Side-chain changes in a minibinder against an AraC family regulator

The target, an AraC family transcriptional regulator from Gammaproteobacteria (possibly a single domain of it): MHDAVLQCPKHATSLSQHQEGQSEQWINQLLHYIDQHLHEEICLEQLAERHAMSVSNLQRKFKTRLNMTIAHYIRHRRLQLARQQLERGLVTITEAAYEAGYLHPSNFTAAFKKAFGISPQAFVELKQAG

The starting minibinder, 69 residues long: PKLFESEDDLEAYVERVLAGDADLRDLVEAQETVFAYERKHGRPSPELYILAFHLSEAAYEERKRLAAQ

Predicted structure:
Amino acid sequence: MHDAVLQCPKHATSLSQHQEGQSEQWINQLLHYIDQHLHEEICLEQLAERHAMSVSNLQRKFKTRLNMTIAHYIRHRRLQLARQQLERGLVTITEAAYEAGYLHPSNFTAAFKKAFGISPQAFVELKQAG
Amino acid sequence: PKLFESEDDLEAYVERVLAGDADLRDLVEAQETVFAYERKHGRPSPELYILAFHLSEAAYEERKRLAAQ
């Protein structure tokens, strides 16, 4: 199994920067853009246009490079942000679900538990008890 | 969770956990270590978030494996 982490671009440094850097620059720019816009809707068509690619080509290159879809990356990052907000007591579970883009809080509960091994309710109770 | 002051050291730690014969306890500890780093140092690089996603997948698959025993 190829682990994308073990081939982190940080170890491929500097000298061919314009060729390899261009390949890695597109992904770093894409990831930064996504992280800066997690609080709003991210349109794949608009994202692809920013990188001068079709949607299908962008998704294929992303999946090949990171072994996950763009949608999965965005969803997981939003779950991480939601966990942080719940930990700090900044939102209710229902608010966290809607801010993470879930129309139904039960779907958020399932996704949160899959990602973190604990339901959002139990997580909040643990942090209040602790 | 473990405490790191350097994001590069944290990334190396997580990479070792993902590459090794980590059990569920190790995977969960690595997840909590990333969260502790973020709480202390603010938003980390996108590379660390990719590692965090892989930690979450590995932990999920390990939970499934244990539940199937």

The site is mostly helical. Binder helix 3 runs from a hydrophobic patch of target Leu31, Leu66 and Met68, past target His76 and Gln80, to target Lys114 and Ala115. Binder helix 2 faces target Arg83, Glu87 and Phe116. All structures and binding effects here come from computation, not experiment. Each candidate is compared with the template, the best design so far, which is initially the starting minibinder.

What does L51R/F53K do to binding?

Prediction: The candidate is expected to be a weaker binder. In helix 3, binder Phe53 rests against target Met68 and His76, while binder Leu51 has no lasting contact. No reliable complex emerges. A charge may be a poor substitute for the ring, but the two changes cannot be judged separately.

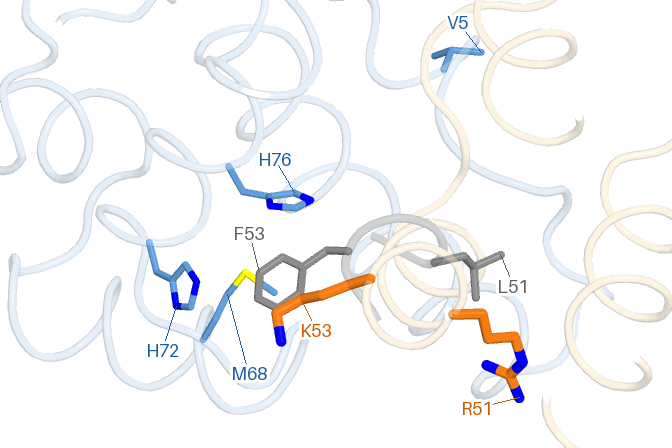
L51R/F53K near target Met68, His72 and His76, with old side chains gray, new ones orange and target residues blue. Each close-up shows one of several predicted models, with close polar atoms joined by dashes; the description keeps to bonds found in a majority of the models.

How does L18R, in helix 1, compare with the template?

Prediction: Predicted affinity decreases. Binder Leu18 has no consistent partner on the target, and the arginine version cannot be placed with confidence. Contacts do not explain the loss, though the leucine may support the binder's own fold.

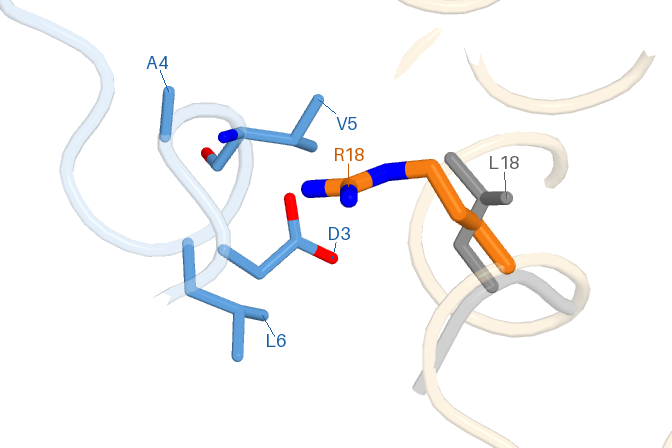
L18R overlaid on the template's pose, with target Asp3, Ala4, Val5 and Leu6.

What follows from I50V, in helix 3?

Prediction: The candidate is predicted to bind much more tightly. Binder Ile50 touches target Leu66 and Met68, and valine keeps both while adding target Tyr73. Being one carbon smaller, it may let the helix settle more snugly into this hydrophobic patch. I50V is carried forward in the template.

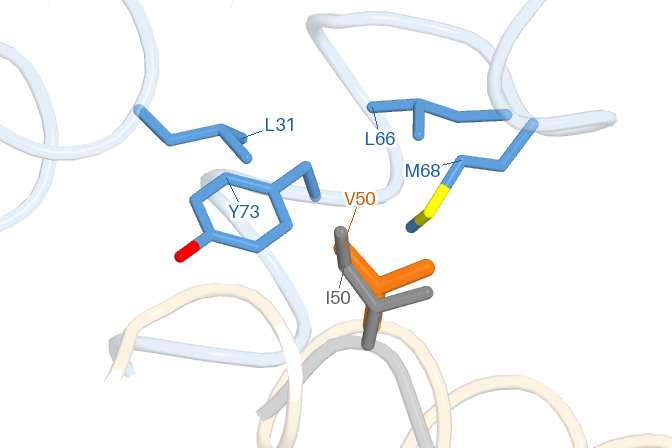
I50V among target Leu31, Leu66, Met68 and Tyr73.

What is the effect of F35Y/Y60R?

Prediction: Predicted affinity decreases sharply. In the template, binder Phe35 lies against target Arg83 and Phe116, and binder Tyr60 against target Lys114. The candidate's position is uncertain. The added hydroxyl may be hard to bury, or the target lysine may repel the new arginine.

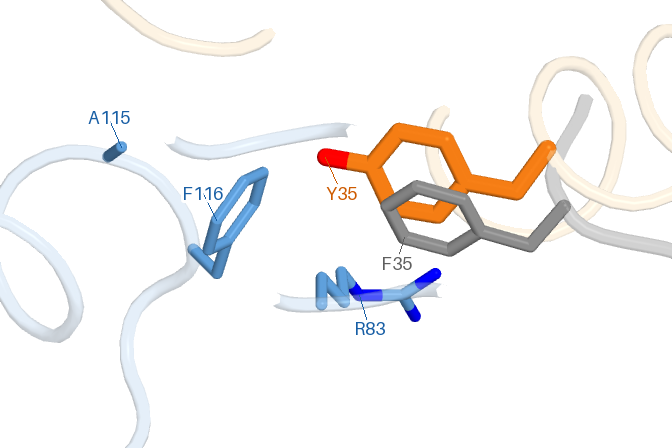
F35Y beside target Arg83, Ala115 and Phe116.

How does A52L, in helix 3, fare?

Prediction: This is expected to be a much weaker binder. Binder Ala52 only grazes target His76 and Gln80, whereas leucine makes fuller contact with that glutamine. The contact does not account for the loss, but the extra bulk may be hard for this template to accommodate.

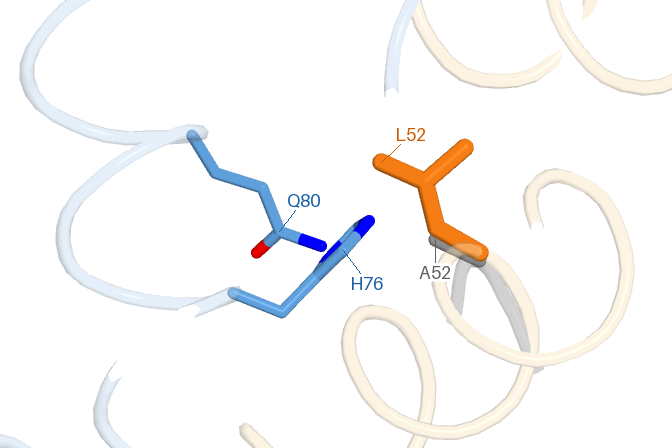
A52L with target His76 and Gln80.

What happens with F35Q/R39G, both in helix 2?

Prediction: The candidate is predicted to bind far more weakly, and it finds no dependable placement. It gives up the ring that meets target Arg83 and Phe116, along with the salt bridge from binder Arg39 to target Glu87. Glycine also tends to destabilize helices. These costs may outweigh any relief from removing a positive charge near target Arg83 and Lys127.

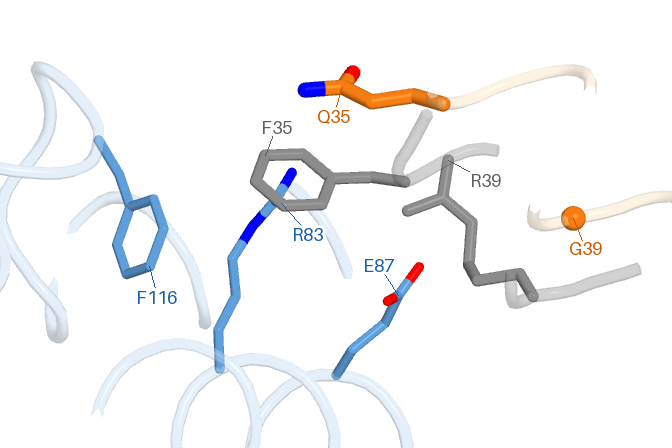
F35Q/R39G facing target Arg83, Glu87 and Phe116.

Which way does P46K/F53Y move affinity?

Prediction: Predicted affinity decreases greatly. Binder Lys46 keeps the proline's contacts with target Leu31 and His32, hydrogen-bonds to that histidine and reaches target Asp35. Binder Tyr53 keeps the phenylalanine's contacts with target Met68, His72 and His76, and adds a hydrogen bond to target His72. These gains leave the result unexplained, although new polar contacts do not always repay the cost of shedding water.

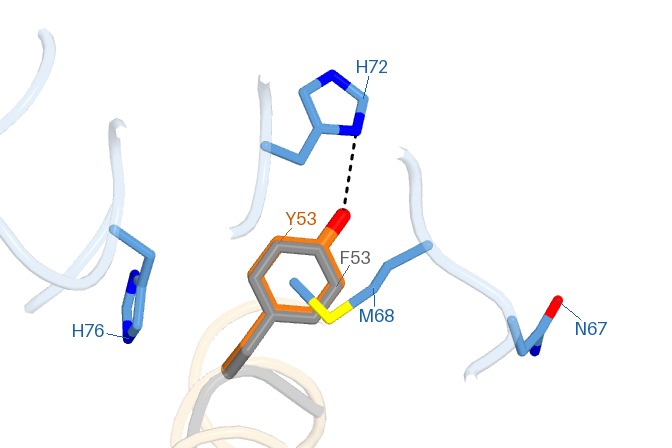
F53Y near target Met68, His72 and His76.

What does F53T do?

Prediction: The candidate is expected to be a much weaker binder. The ring of binder Phe53 spans target Met68, His72 and His76, and with threonine there is no convincing complex. In this template, the small polar side chain may be unable to replace that packing.

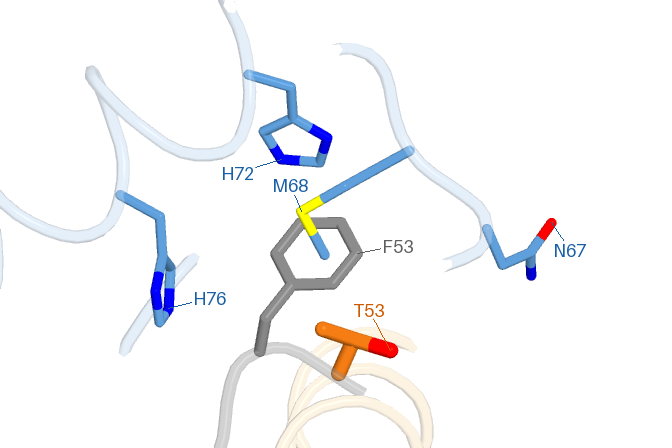
F53T with target Asn67, Met68, His72 and His76.

How does the pair L48I/F53T perform?

Prediction: It is predicted to bind more tightly, and it becomes the template. Binder Thr53 loses the ring's contact with target His72 but still meets target Met68 and His76, hydrogen-bonding to the latter. Binder His54 takes over from binder Val50 against target Met68. Neither leucine nor isoleucine at binder position 48 steadily touches the target, yet that change is all that separates this candidate from the previous one. It may act indirectly, adjusting helix 3 so that threonine fits.

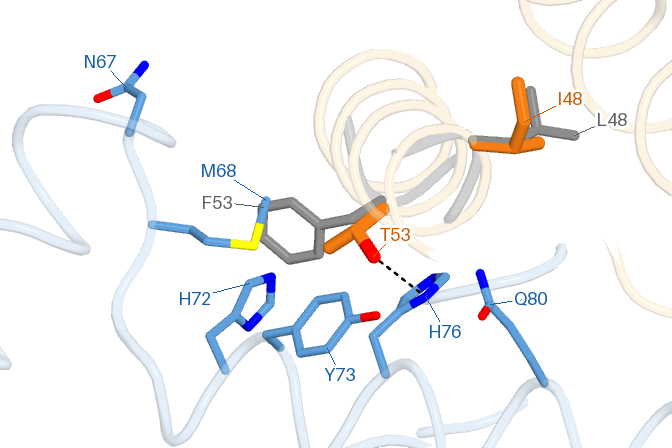
L48I/F53T near target Met68, His72, His76 and Gln80.

What does A52L do in this template?

Prediction: Predicted affinity decreases steeply. The alanine's light touch on target His76 and Gln80 gives way to a leucine with no stable contact, and the binder shifts. Binder Val28 now meets target Arg83, Phe123 and Leu126, but binder Gln31 loses its hydrogen bond to the backbone of target Ala115, and binder Arg39 its salt bridge to target Glu87. The larger side chain may favor a poorer seating here.

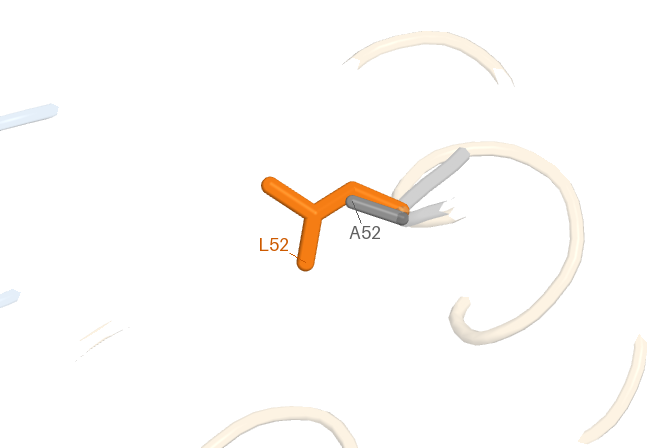
Close-up of A52L on the binder.

What is the result of E38G/P46D?

Prediction: The candidate is predicted to bind much more weakly, with no well-defined placement. Binder Glu38 only brushes target Gln84, while binder Pro46, early in helix 3, sits against target Leu31 and His32. Glycine may loosen helix 2, and a charged aspartate may be a poor partner for the target leucine.

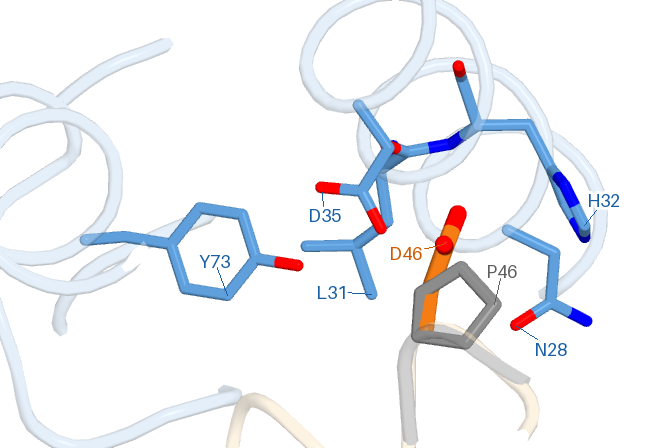
P46D overlaid on the template's pose, near target Leu31, His32 and Asp35.

Where does P46I/Y49W stand against the template?

Prediction: It is expected to be a far weaker binder. Binder Pro46 normally meets target Leu31 and His32, and binder Tyr49 lies along target Arg77. The candidate's own contacts cannot be established. Both replacements are larger, so crowding is plausible, though neither can be singled out.

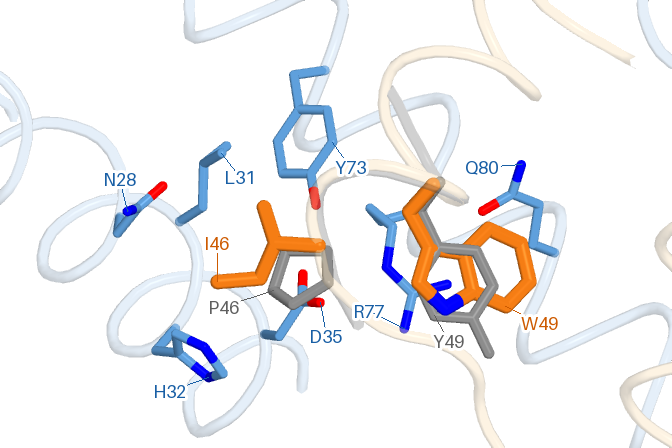
P46I/Y49W overlaid on the template's pose, with target Leu31, His32, Arg77 and Gln80.

How does E38N affect binding?

Prediction: Predicted affinity decreases greatly, and the complex is no longer reliably modelled. The marginal contact between binder Glu38 and target Gln84 hardly explains this. Asparagine, like the glycine tried here, favors helices less than glutamate and removes a negative charge, so either property may matter.

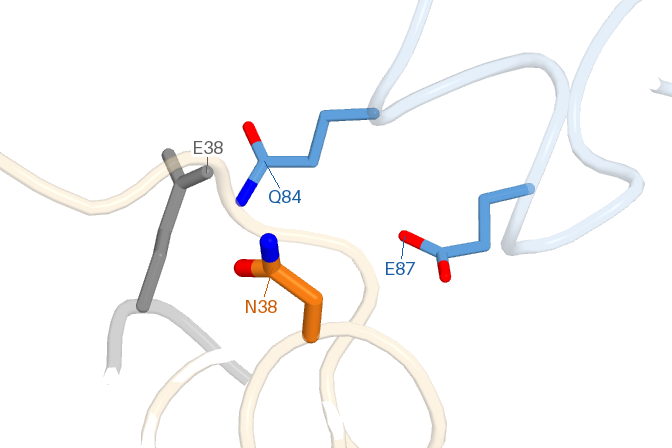
E38N overlaid on the template's pose, beside target Gln84 and Glu87.

What comes of Y60K, in helix 3?

Prediction: The candidate is predicted to bind far more weakly, and its placement is unresolved. The ring of binder Tyr60 offers a flat surface to the hydrocarbon stem of target Lys114. Lysine, like the earlier arginine, removes that ring and may be repelled by the target's positive charge.

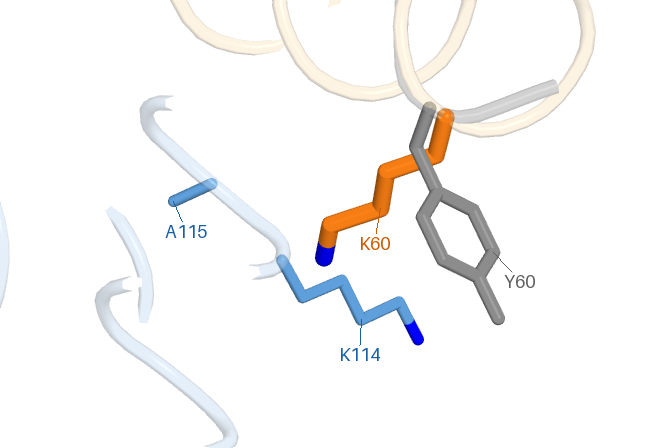
Y60K overlaid on the template's pose, with target Lys114 and Ala115.

What happens with E57L/R63H, both in helix 3?

Prediction: This is expected to be a much weaker binder. Binder Glu57 touches and hydrogen-bonds to target His72, whereas leucine finds no regular partner. The binder sits differently, with its position 63 trading target Gly117 for target Ile118 and Ala122. Losing the hydrogen bond may contribute, but neither change is tested alone.

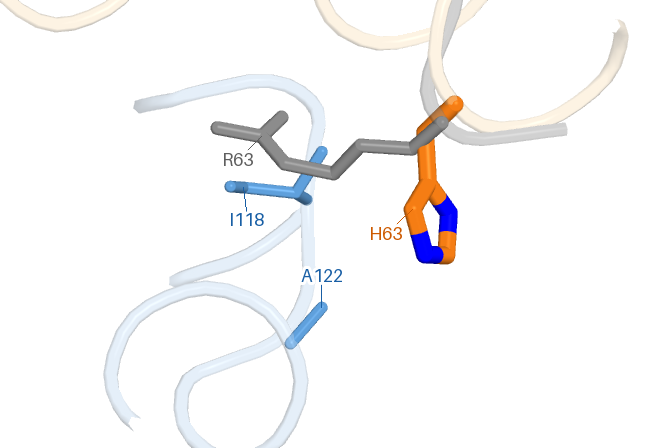
R63H near target Ile118 and Ala122, with the template overlaid on the candidate's pose.

How does R43P/A52L fare?

Prediction: Predicted affinity increases, and both changes enter the template. In a binder loop, Arg43 hydrogen-bonds to the backbone of target Asp35 but lies near the like charge of target Arg77. Proline has neither interaction and just skims target Gln84. Binder Leu52 rests on target Gln80, which alanine only grazed.

Elsewhere, binder Glu38 settles against target Gln84, binder Pro46 reaches target Asp35, and binder Thr53 hydrogen-bonds to target Gln80. Since A52L alone lowers predicted affinity, proline may make the leucine acceptable by reshaping the loop or easing repulsion.

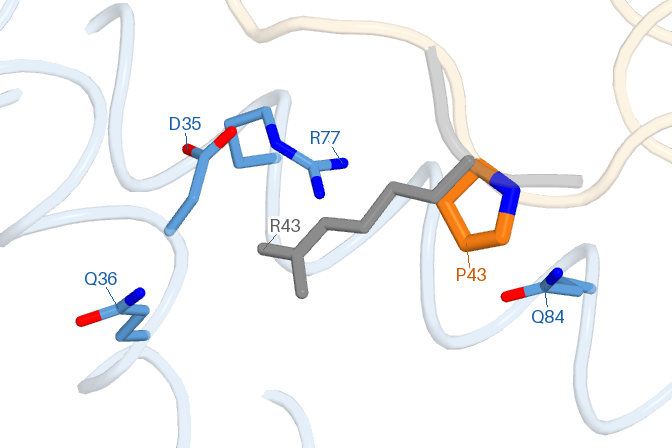
R43P with target Asp35, Gln36, Arg77 and Gln84.

What is the effect of R39H, in helix 2?

Prediction: Predicted affinity is essentially unchanged, so the template keeps arginine. Binder Arg39 forms a salt bridge with target Glu87 but sits near the positive target Arg83 and Lys127. Histidine makes only glancing contact with target Glu87 and Arg88. The lost attraction and lost repulsion may roughly cancel.

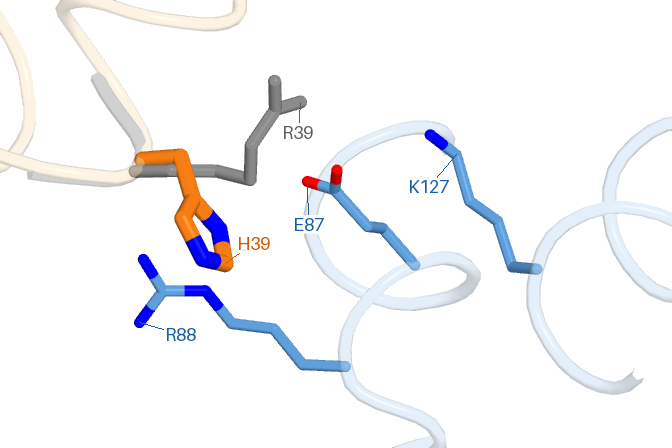
R39H near target Glu87, Arg88 and Lys127.

What does L52N do?

Prediction: The candidate is predicted to bind more weakly. Binder Leu52 lies against target Gln80, while asparagine scarcely reaches target His76 and Gln80. New contacts from binder Phe35 to target Gln80 and binder Arg63 to target Gly117 apparently do not compensate. With binder Pro43 present, leucine's nonpolar surface and helix preference seem to suit this position better.

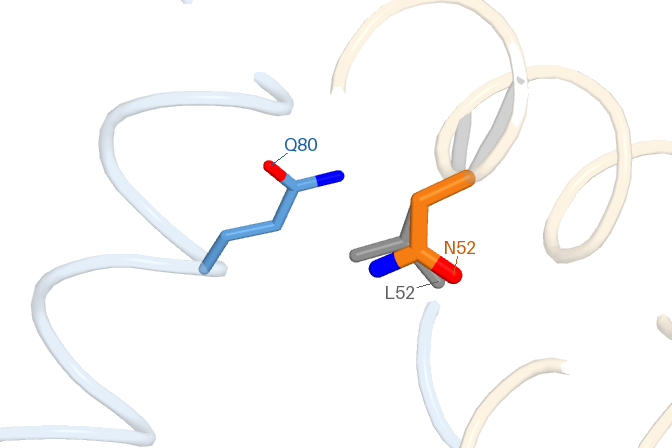
L52N beside target Gln80.

The best design overall carries R43P/L48I/I50V/A52L/F53T and is predicted to bind much more tightly than the start, with a confidently modelled interface. Its sequence is: PKLFESEDDLEAYVERVLAGDADLRDLVEAQETVFAYERKHGPPSPEIYVLLTHLSEAAYEERKRLAAQ

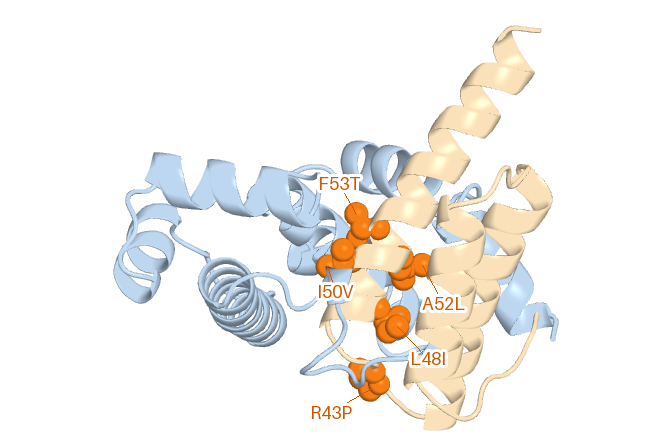
The whole final complex, with the target pale blue, the binder pale orange and side chains that differ from the start as orange spheres.

Against this target, the predictions favor compact nonpolar side chains early in binder helix 3: Pro46 against target Leu31, His32 and Asp35, and Val50 against target Leu31, Leu66 and Tyr73. They also favor keeping the aromatic binder residues Phe35 by target Arg83 and Phe116, Tyr49 by target Arg77, and Tyr60 by target Lys114, although only the last is tested alone.

Polar side chains complete the modelled interface. Binder Gln31 and Ser56 hydrogen-bond to the backbone of target Ala115, and binder His54 to that of target Leu66. Binder Glu32 pairs with target Arg83, binder Thr53 with target Gln80, and binder Glu57 with target His72. Binder position 39 accepts arginine or histidine. Some preferences depend on context within the binder, since Thr53 is favored only alongside Ile48, and Leu52 only alongside Pro43.

The predictions argue against a positive charge at binder position 60, asparagine at 38 or 52, and arginine at 18. Paired changes also cast doubt on glycine in helix 2 and on large or charged residues at binder position 46. Extra contacts are not enough to raise predicted affinity, so each side chain is best judged together with the rest of the binder.